# Substitutions in a nanobody against a bacterial GxxExxY protein

The target was a bacterial GxxExxY protein, or possibly one domain of it. Its site was largely helical, combining exposed hydrophobic side chains, an acidic patch and neighbouring loops bearing arginines.

Target sequence: MVLLEQICSRFHLVARQLRSRHDGRPTIDVTDEYDVQDLMHALLWLHFVDVRPEEYTPSYAGKASRMDFLLKRESIVVELKMTRPGLAAKELSSQLIEDIERYKAHPDCQALLCFVYDPAGLIPNPRGIEADLNRDREPFPVRVLIRP

Starting nanobody sequence: QVQLQESGGGLVQAGGSLRLSCAASGRTDGLIFMGWYRQAPGKEREFVATIFWGGGTNYADSVKGRFTISRDNAKNTVYLQMNSLKPEDTAVYYCAAIELRRGAGRGSLSPSRYWGQGTQVTVSS

Predicted complex (target, then binder):
């Protein structure tokens, strides 16, 4: 969990540096939730050997079917969200609560990390949402991280 | 598309030092991270250290303060300086590289992970 939190806390720095690559290297913009998932996949490989997308589907229809990750050796599910204009903080909290209940019942999941990427600062009280939803000492640990 | 070659392993007494090198060749323009992993006999491969193309580093708790990862971008090479070595550091050390590039047109990002062949480090007590 500590390494995973460090990855999430550095995610925005990495994303910004990928936008300004020089020396003939292709630049990469993280513009939607699918880009967040794909960058996170690469970052998870830095620390975790067995990273599994929950399900693979063809990406033509806007990538809505791209799966969250299971860290197989650790039995941790990683759920990813990216904020957008029009997503209210209450709606985000409701989505996170649904994810918590879904994975709490999942047989292969012993803990959940929810990462919310908010590069435009659309969430007014991110520490408050984290505090409301974090479950550090319960039988099913939950960590919600809203970054930056 | 990316080949990784480790060097610098060997036998060293406890408390000693070694410096590992990993040179990347092939299509290296898409690499975003390089790092070091290790696998002791009968154990699973574990994270040791990583370095971001822009210079940021991470370390496993077991090696913090003893190991230093660095890079030479001109040579596409990363180094692992290992100081204050312990018998518990005995393992095959693998270099890894993480590539990220966008597919044709506006396709999905394509992350890839490459491994080297490994170099043996043995720390005698």
């Amino acid at each position: 969990m500590v390494l995973l939190e460090q990855i999430c806390s550095r995610f925005h720095l990495v994303a910004r540096q990928l936008r300004s690559r020089h020396d003939g290297r292709p630049t990469i913009d993280v513009t939607d939730e699918y880009d967040v998932q794909d960058l996170m996949h690469a970052l998870l490989w830095l620390h975790f050997v067995d990273v599994r997308p929950e399900e693979y589907t063809p990406s033509y229809a806007g990538k809505a079917s791209r799966m969250d990750f299971l860290l197989k050796r650790e039995s941790i599910v990683v759920e990813l969200k990216m904020t957008r204009p029009g997503l209210a903080a209450k709606e985000l909290s409701s989505q996170l609560i649904e994810d918590i209940e879904r994975y709490k019942a999942h047989p292969d999941c012993q803990a959940l990390l929810c990462f919310v990427y908010d590069p435009a600062g659309l969430i007014p009280n991110p520490r408050g949402i984290e505090a409301d939803l974090n479950r550090d000492r319960e039988p099913f640990p939950v960590r919600v991280l809203i970054r930056p | 598309q990316v080949q990784l070659q480790e060097s610098g392993g060997g036998l060293v007494q406890a408390g000693g030092s070694l410096r590992l090198s990993c040179a990347a060749s092939g299509r290296t323009d898409g690499l975003i991270f390089m790092g070091w992993y290790r696998q002791a006999p009968g154990k699973e491969r574990e994270f040791v250290a990583t370095i971001f193309w822009g210079g940021g580093t991470n370390y496993a708790d077991s090696v913090k303060g003893r190991f230093t990862i660095s890079r030479d971008n001109a040579k596409n090479t990363v180094y692992l300086q290992m100081n204050s070595l312990k018998p518990e550091d005995t393992a095959v050390y693998y270099c890894a590289a993480i590539e990220l590039r966008r597919g044709a047109g506006r396709g999905s990002l394509s992350p890839s992970r490459y491994w080297g062949q490994g170099t043996q480090v043995t720390v005698s007590s």

All structures were computed, and every binding outcome was derived from those models rather than measured. Residues are numbered sequentially along each chain, without an antibody numbering scheme. Each mutant was made from the best design so far, called the reference, and compared with it. Substitutions always refer to the nanobody, whose binding loops are CDR1, CDR2 and CDR3.

## CDR3 and the target's helical face

The first mutant, S108E with S112L in CDR3, was predicted to bind more weakly than the starting design. Binder S108 had no stable partner, and the glutamate only grazed target D35 and D38, where like charges may have repelled it. Position 112 merely brushed target W45 as either serine or leucine. Elsewhere, the backbone of binder L31 lost its hydrogen bond to target R25.

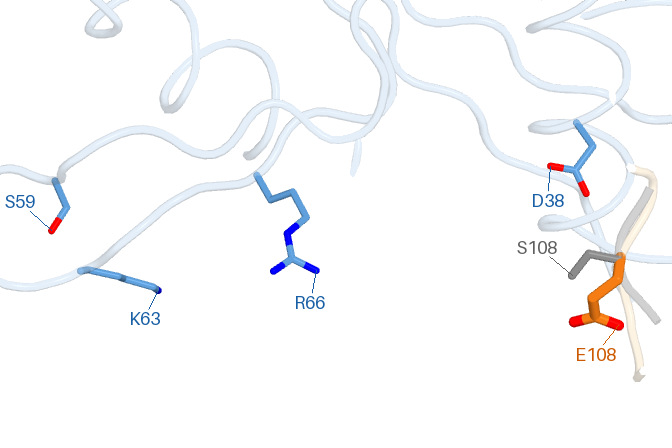
S108E is shown with the old side chain in gray, the new one in orange, and target D38, S59, K63 and R66 in blue. The close-ups each come from a single predicted structure, whose polar contacts are dashed; the discussion ignores those that don't recur across predictions.

Combining F33L, N58Y and S108N was also expected to reduce affinity. In CDR1, leucine kept the phenylalanine's contacts with target L43 and L46. In CDR2, tyrosine extended beyond target H47 to L3, Q6 and R10, while binder N108 hydrogen-bonded to target D35. However, binder P111 left target H41, and binder R113 switched its hydrogen bond from the backbone of target V49 to that of W45. Added contacts did not guarantee a better design.

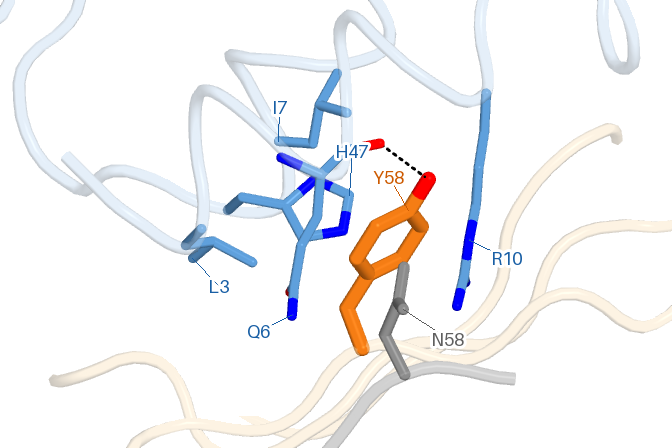
N58Y is shown among target L3, Q6, I7, R10 and H47.

S108G alone left predicted affinity about the same. The glycine lay just within reach of target D38, and binder I98 gained contact with target L46. The serine side chain apparently contributed little in this setting, and the starting design remained the reference.

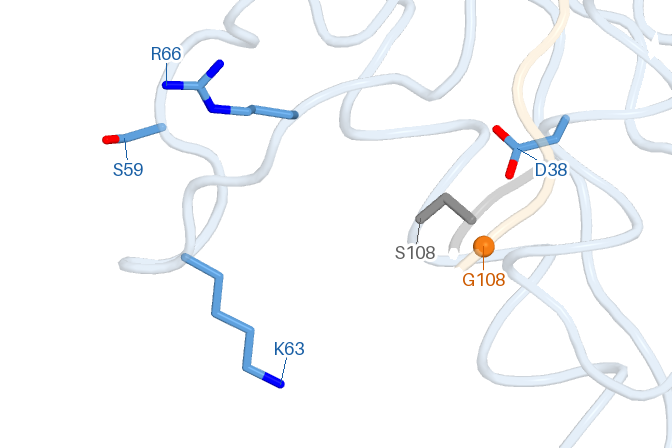
S108G appears with target D38, S59, K63 and R66.

The mutant carrying F33R, S108T and R113K was predicted to bind far more weakly. It could not be placed reliably on the target, so its new contacts were unknown. Binder F33 had rested against target L43 and L46, a nonpolar surface that probably suited a charged arginine poorly. Lysine at 113 kept the charge but lacked arginine's flat guanidinium group, which may have mattered beside target W45.

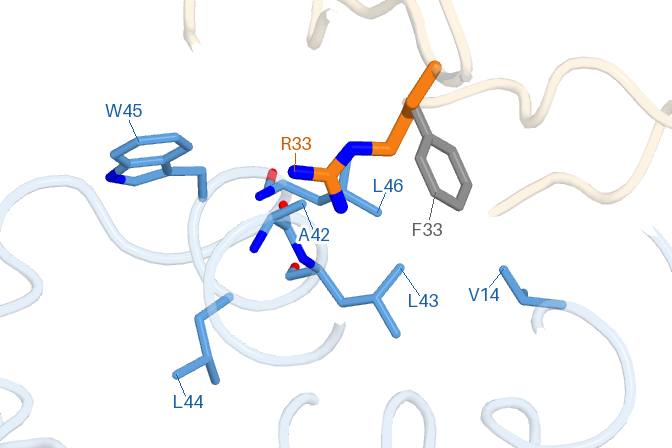
F33R is laid onto the reference pose near target V14, A42, L43, W45 and L46.

Together, G30E, N58L and G107E were expected to reduce affinity. The leucine kept contact with target H47 and added L3 and Q6, but neither glutamate found a lasting partner. Although binder Y37 gained hydrogen bonds, the backbones of binder T28 and L31 lost theirs to target R25, and binder R102 released the backbone of target D29. Replacing the flexible glycine at 30 may have disturbed CDR1.

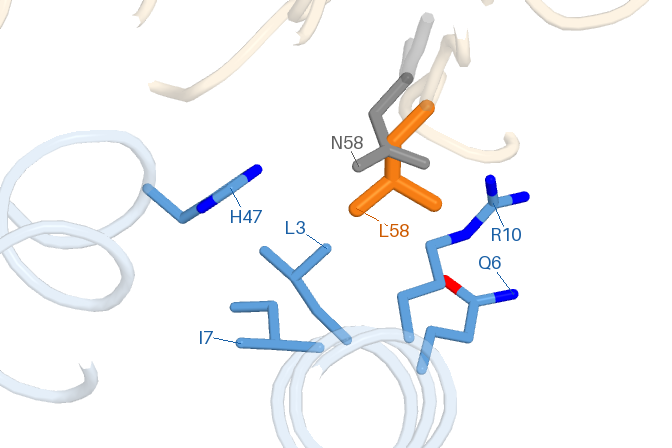
N58L is drawn beside target L3, Q6, I7, R10 and H47.

For D29Q, L109K and R113A, the prediction was much weaker binding, with no dependable model of the complex. In the reference, binder D29 had lain against target P26, binder L109 against target I28, D35 and D38, and binder R113 against target W45. Lysine might have seemed a good match for the aspartates, but its own effect could not be separated from the changes at 29 and 113.

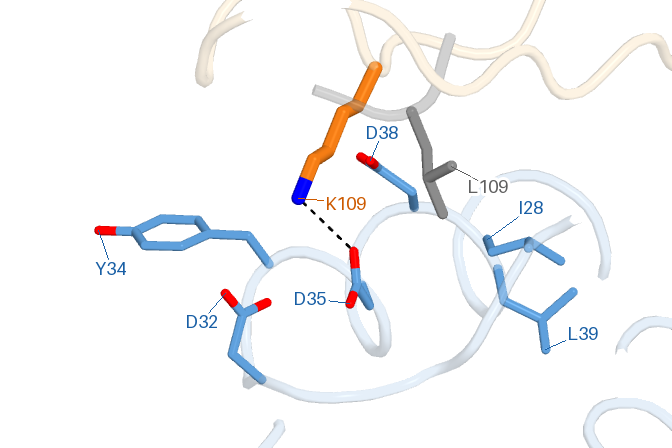
L109K is shown with target I28, Y34, D35, D38 and L39.

F33W, R102A and R113H were likewise expected to reduce affinity sharply, and the binding geometry was uncertain. Alanine could not reproduce the salt bridge from binder R102 to target D35. Histidine lacked the reach of R113, which had bonded to the backbone of target V49, and tryptophan needed more room than F33. Any of these could have contributed.

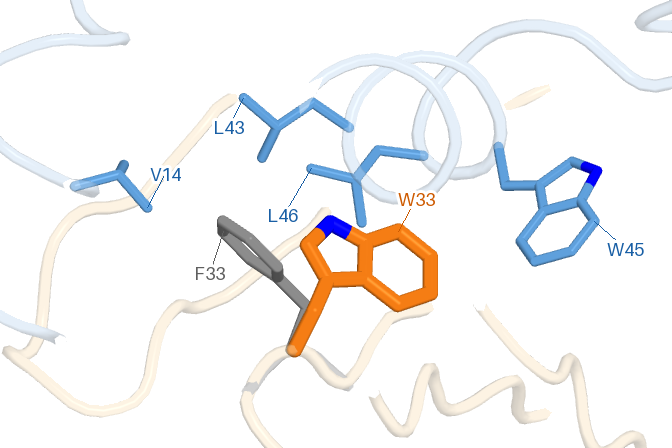
F33W is superimposed on the reference pose beside target V14, L43, W45 and L46.

With I98M alone, the nanobody was predicted to bind far more weakly. This CDR3 isoleucine had sat against target A42 and W45, and no trustworthy arrangement emerged for the mutant. Methionine is also hydrophobic, but longer, unbranched and more flexible, so the position appeared to depend on shape as well as nonpolar character.

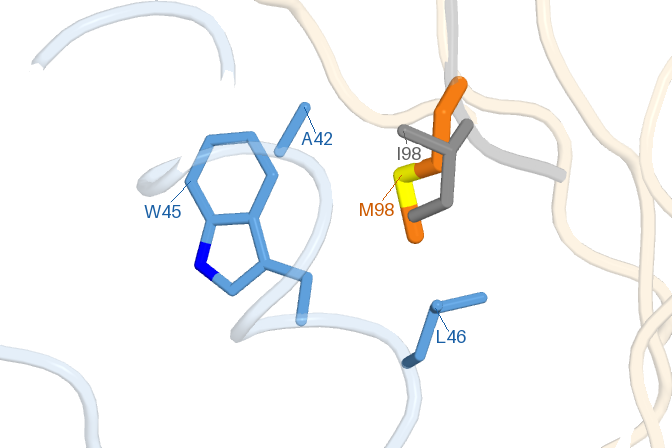
I98M is shown next to target A42, W45 and L46.

## The target's arginine-bearing loop

G30D in CDR1 was expected to reduce affinity. Where glycine had only skimmed target R21 and R25, aspartate formed a salt bridge with R21. Meanwhile, the backbone of binder L31 lost its hydrogen bonds to both arginines, and that of binder T28 lost its bond to target R25. The attractive charge pair apparently did not repay the loss of backbone bonding.

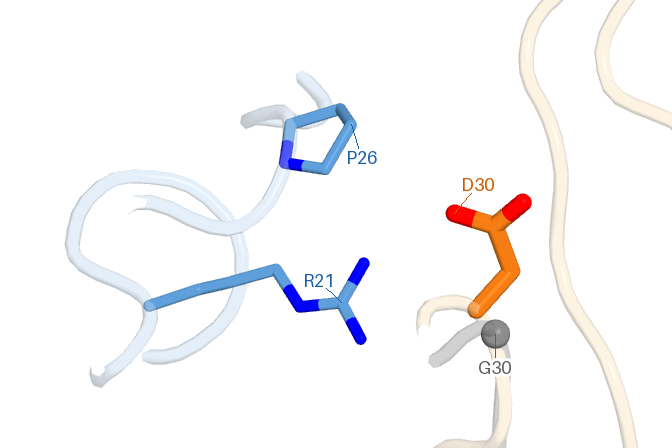
G30D appears beside target R21 and P26.

Pairing D29R with R101I led to much weaker predicted binding, and the model gave no reliable placement. Binder D29 had hydrogen-bonded through its backbone to target R21 and R25, so an arginine there may have been repelled. Binder R101 had made only marginal contact with target I28, although an effect on the shape of CDR3 could not be excluded.

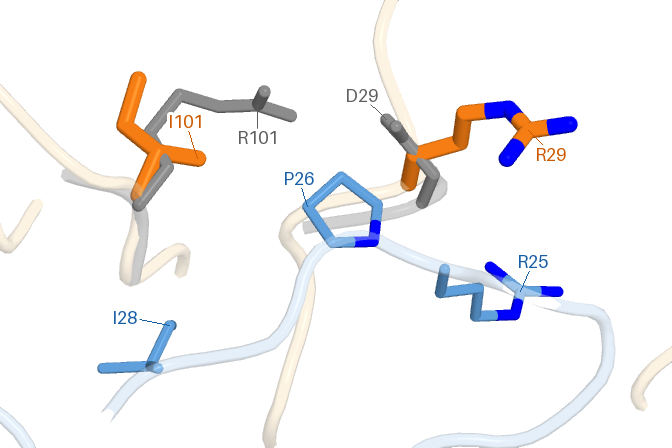
D29R and R101I are drawn with target R25, P26 and I28.

The R102I mutant was predicted to bind more weakly. Arginine had formed a salt bridge with target D35 and a hydrogen bond to the backbone of target D29, whereas isoleucine settled against target P26 and I28. Binder L31 also lost its bond to target R25, and binder P111 its contact with target A42. Nonpolar packing seemed a poor exchange for a positive charge near the acidic patch.

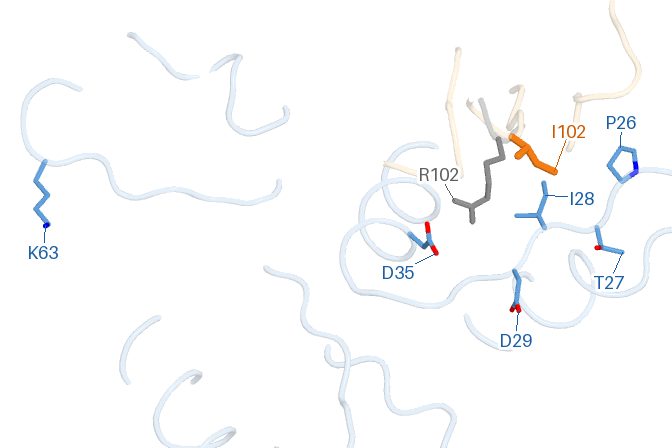
R102I is shown near target P26, I28, D29 and D35.

A large drop in affinity was expected for L31Y, L100W and R113V, whose complex could not be modelled with confidence. Binder L100 had fitted against target I28 and L39, where tryptophan may have been too bulky. Valine could not supply the side-chain hydrogen bond of R113. Binder L31 had interacted through its backbone, making the tyrosine's effect harder to judge.

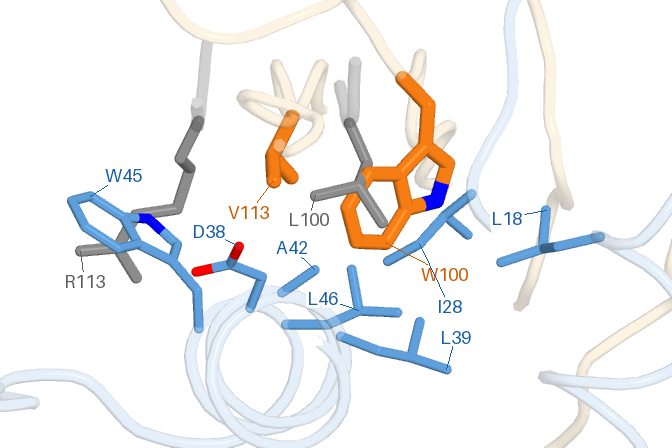
L100W and R113V appear with target I28, L39, A42, W45 and L46.

## The hydrophobic centre and its flanks

G30S with F33Y was predicted to bind more tightly, and this mutant became the reference. Serine, like glycine, only brushed target R21 and R25. The tyrosine lay against target W45 and L46 and hydrogen-bonded to the backbones of target A42 and L46. Binder F52 gained contact with target L43, while binder Y37 lost its bond to target L46. A ring offering both packing and a hydroxyl plausibly helped, but neither substitution was tested alone.

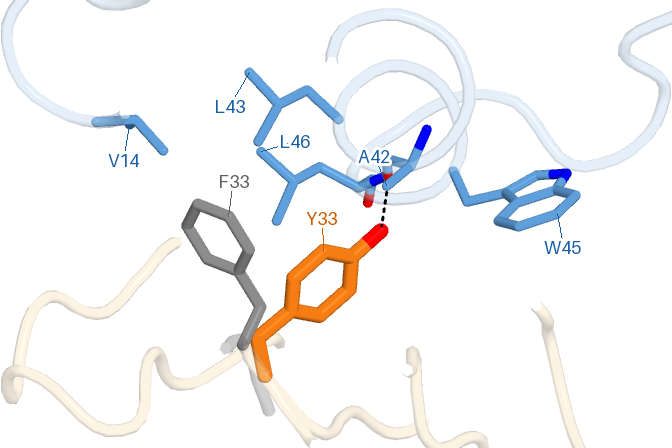
F33Y is shown among target V14, A42, L43, W45 and L46.

On that background, Y33L, G56Y and L109Y were expected to enhance affinity, and all were carried forward with S30. Leucine at 33 gave up the tyrosine's hydrogen bonds and nestled against target L46 and H47, while binder Y37 regained its bond to target L46. In CDR2, Y56 reached target R10 where glycine had had no steady partner.

Binder Y109 preserved the leucine's contacts with target I28, D35 and D38, added a hydrogen bond to the backbone of target D29, and bonded through its own backbone to target D38. These gains on the flanks may have outweighed any cost at 33. Leucine there had now appeared in both a favored and a disfavored mutant, showing how little a combination reveals about one member.

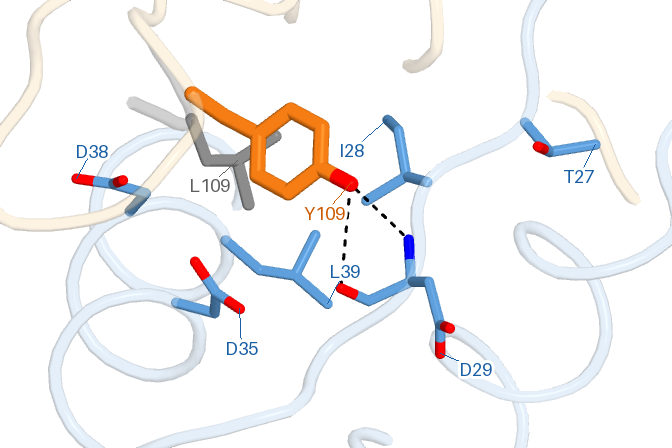
L109Y is drawn beside target I28, D29, D35 and D38.

Introducing Y56E, S112L and R113F was predicted to weaken binding greatly, and no credible complex resulted. Binder Y56 had rested on target R10, and binder S112 had scarcely met target W45. Binder R113 had packed against target W45 and L46 while bonding to the backbones of W45 and V49. Phenylalanine could offer packing but not those bonds, which was one possible cause.

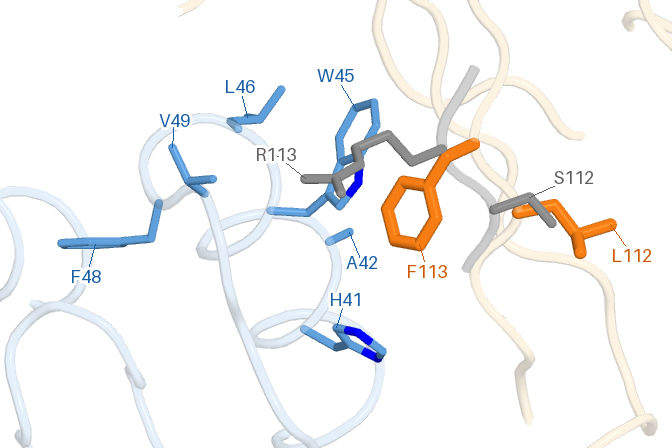
R113F and S112L are shown with target H41, W45, L46, F48 and V49.

## CDR2 and the middle of CDR3

Y56I with N58Y made no appreciable difference to predicted affinity, and the pair was not kept. Isoleucine maintained contact with target R10 and added L13. Tyrosine at 58 spread across target L3, I7, R10 and H47 but lacked the asparagine's hydrogen bonds to R10 and H47. Broader packing may have roughly balanced the lost polar contacts.

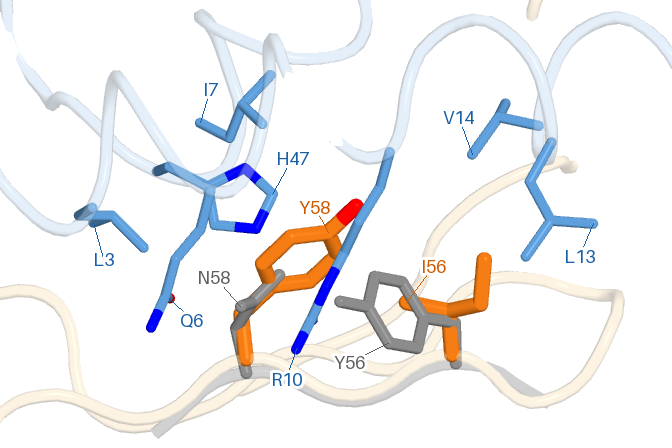
N58Y and Y56I appear near target L3, I7, R10, L13 and H47.

T50S in CDR2 was expected to enhance affinity and was adopted into the reference. Serine, which lacks threonine's methyl group, kept the same packing against target L46 and H47 and the hydrogen bond to H47. Binder R113 gained a bond to the backbone of target F48, while it and binder A96 lost contact with target L46. The smaller side chain may have eased the fit, but the contacts did not clearly explain the gain.

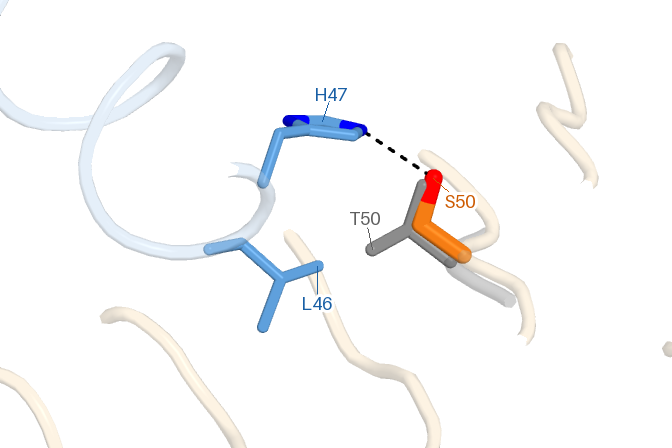
T50S is shown beside target L46 and H47.

The A104I mutant was predicted to bind about as tightly as the reference and was not retained. Neither alanine nor isoleucine at this CDR3 position engaged the target consistently, so the added hydrophobic surface presumably had nothing to act on.

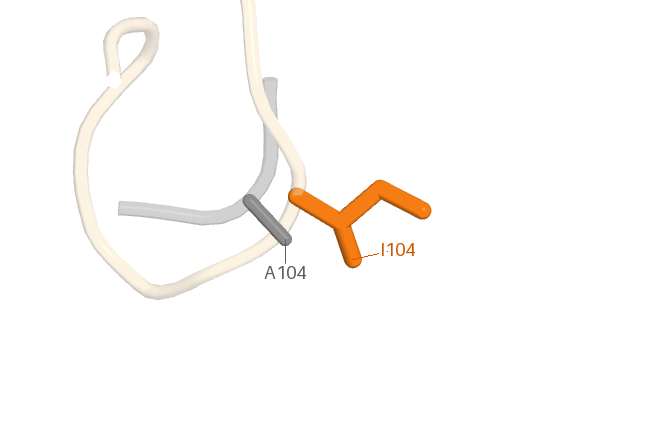
A104I is shown with no target residue close enough to be drawn.

## The interface as a whole

The best design carried G30S, F33L, T50S, G56Y and L109Y. It was predicted to bind far more tightly than the starting nanobody, and its interface was modelled with confidence.

Final nanobody sequence: QVQLQESGGGLVQAGGSLRLSCAASGRTDSLILMGWYRQAPGKEREFVASIFWGGYTNYADSVKGRFTISRDNAKNTVYLQMNSLKPEDTAVYYCAAIELRRGAGRGSYSPSRYWGQGTQVTVSS

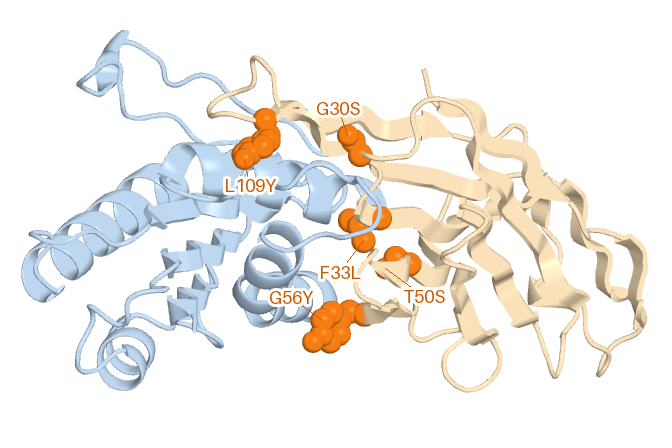
The final complex is shown with the target in pale blue, the binder in pale orange and the side chains that differ from the start as orange spheres.

The predictions favored a closely fitted hydrophobic centre, with binder L33, I98 and L100 covering the target helix from L39 to H47. Beside it, they preferred serine to threonine at binder position 50. In CDR2, aromatic F52, W53 and Y56 covered the target from L13 to R21, with binder Y56 lying against target L13 in the final model. Binder N58 hydrogen-bonded to target R10 and H47, although isoleucine at 56 with tyrosine at 58 did about as well.

Polar contacts surrounded this centre. Binder Y109 combined packing with hydrogen bonding at the acidic patch, where the backbone of binder residues 106 to 109 engaged target D38. Binder Y37 and R113 bonded to the target backbone between W45 and V49, and binder E44 formed a salt bridge with target R73.

The predictions argued against methionine at binder position 98, acidic residues at 30 and isoleucine at 102. They also favored keeping arginine at 113: every mutant that replaced it was expected to bind far more weakly, though each carried other substitutions too.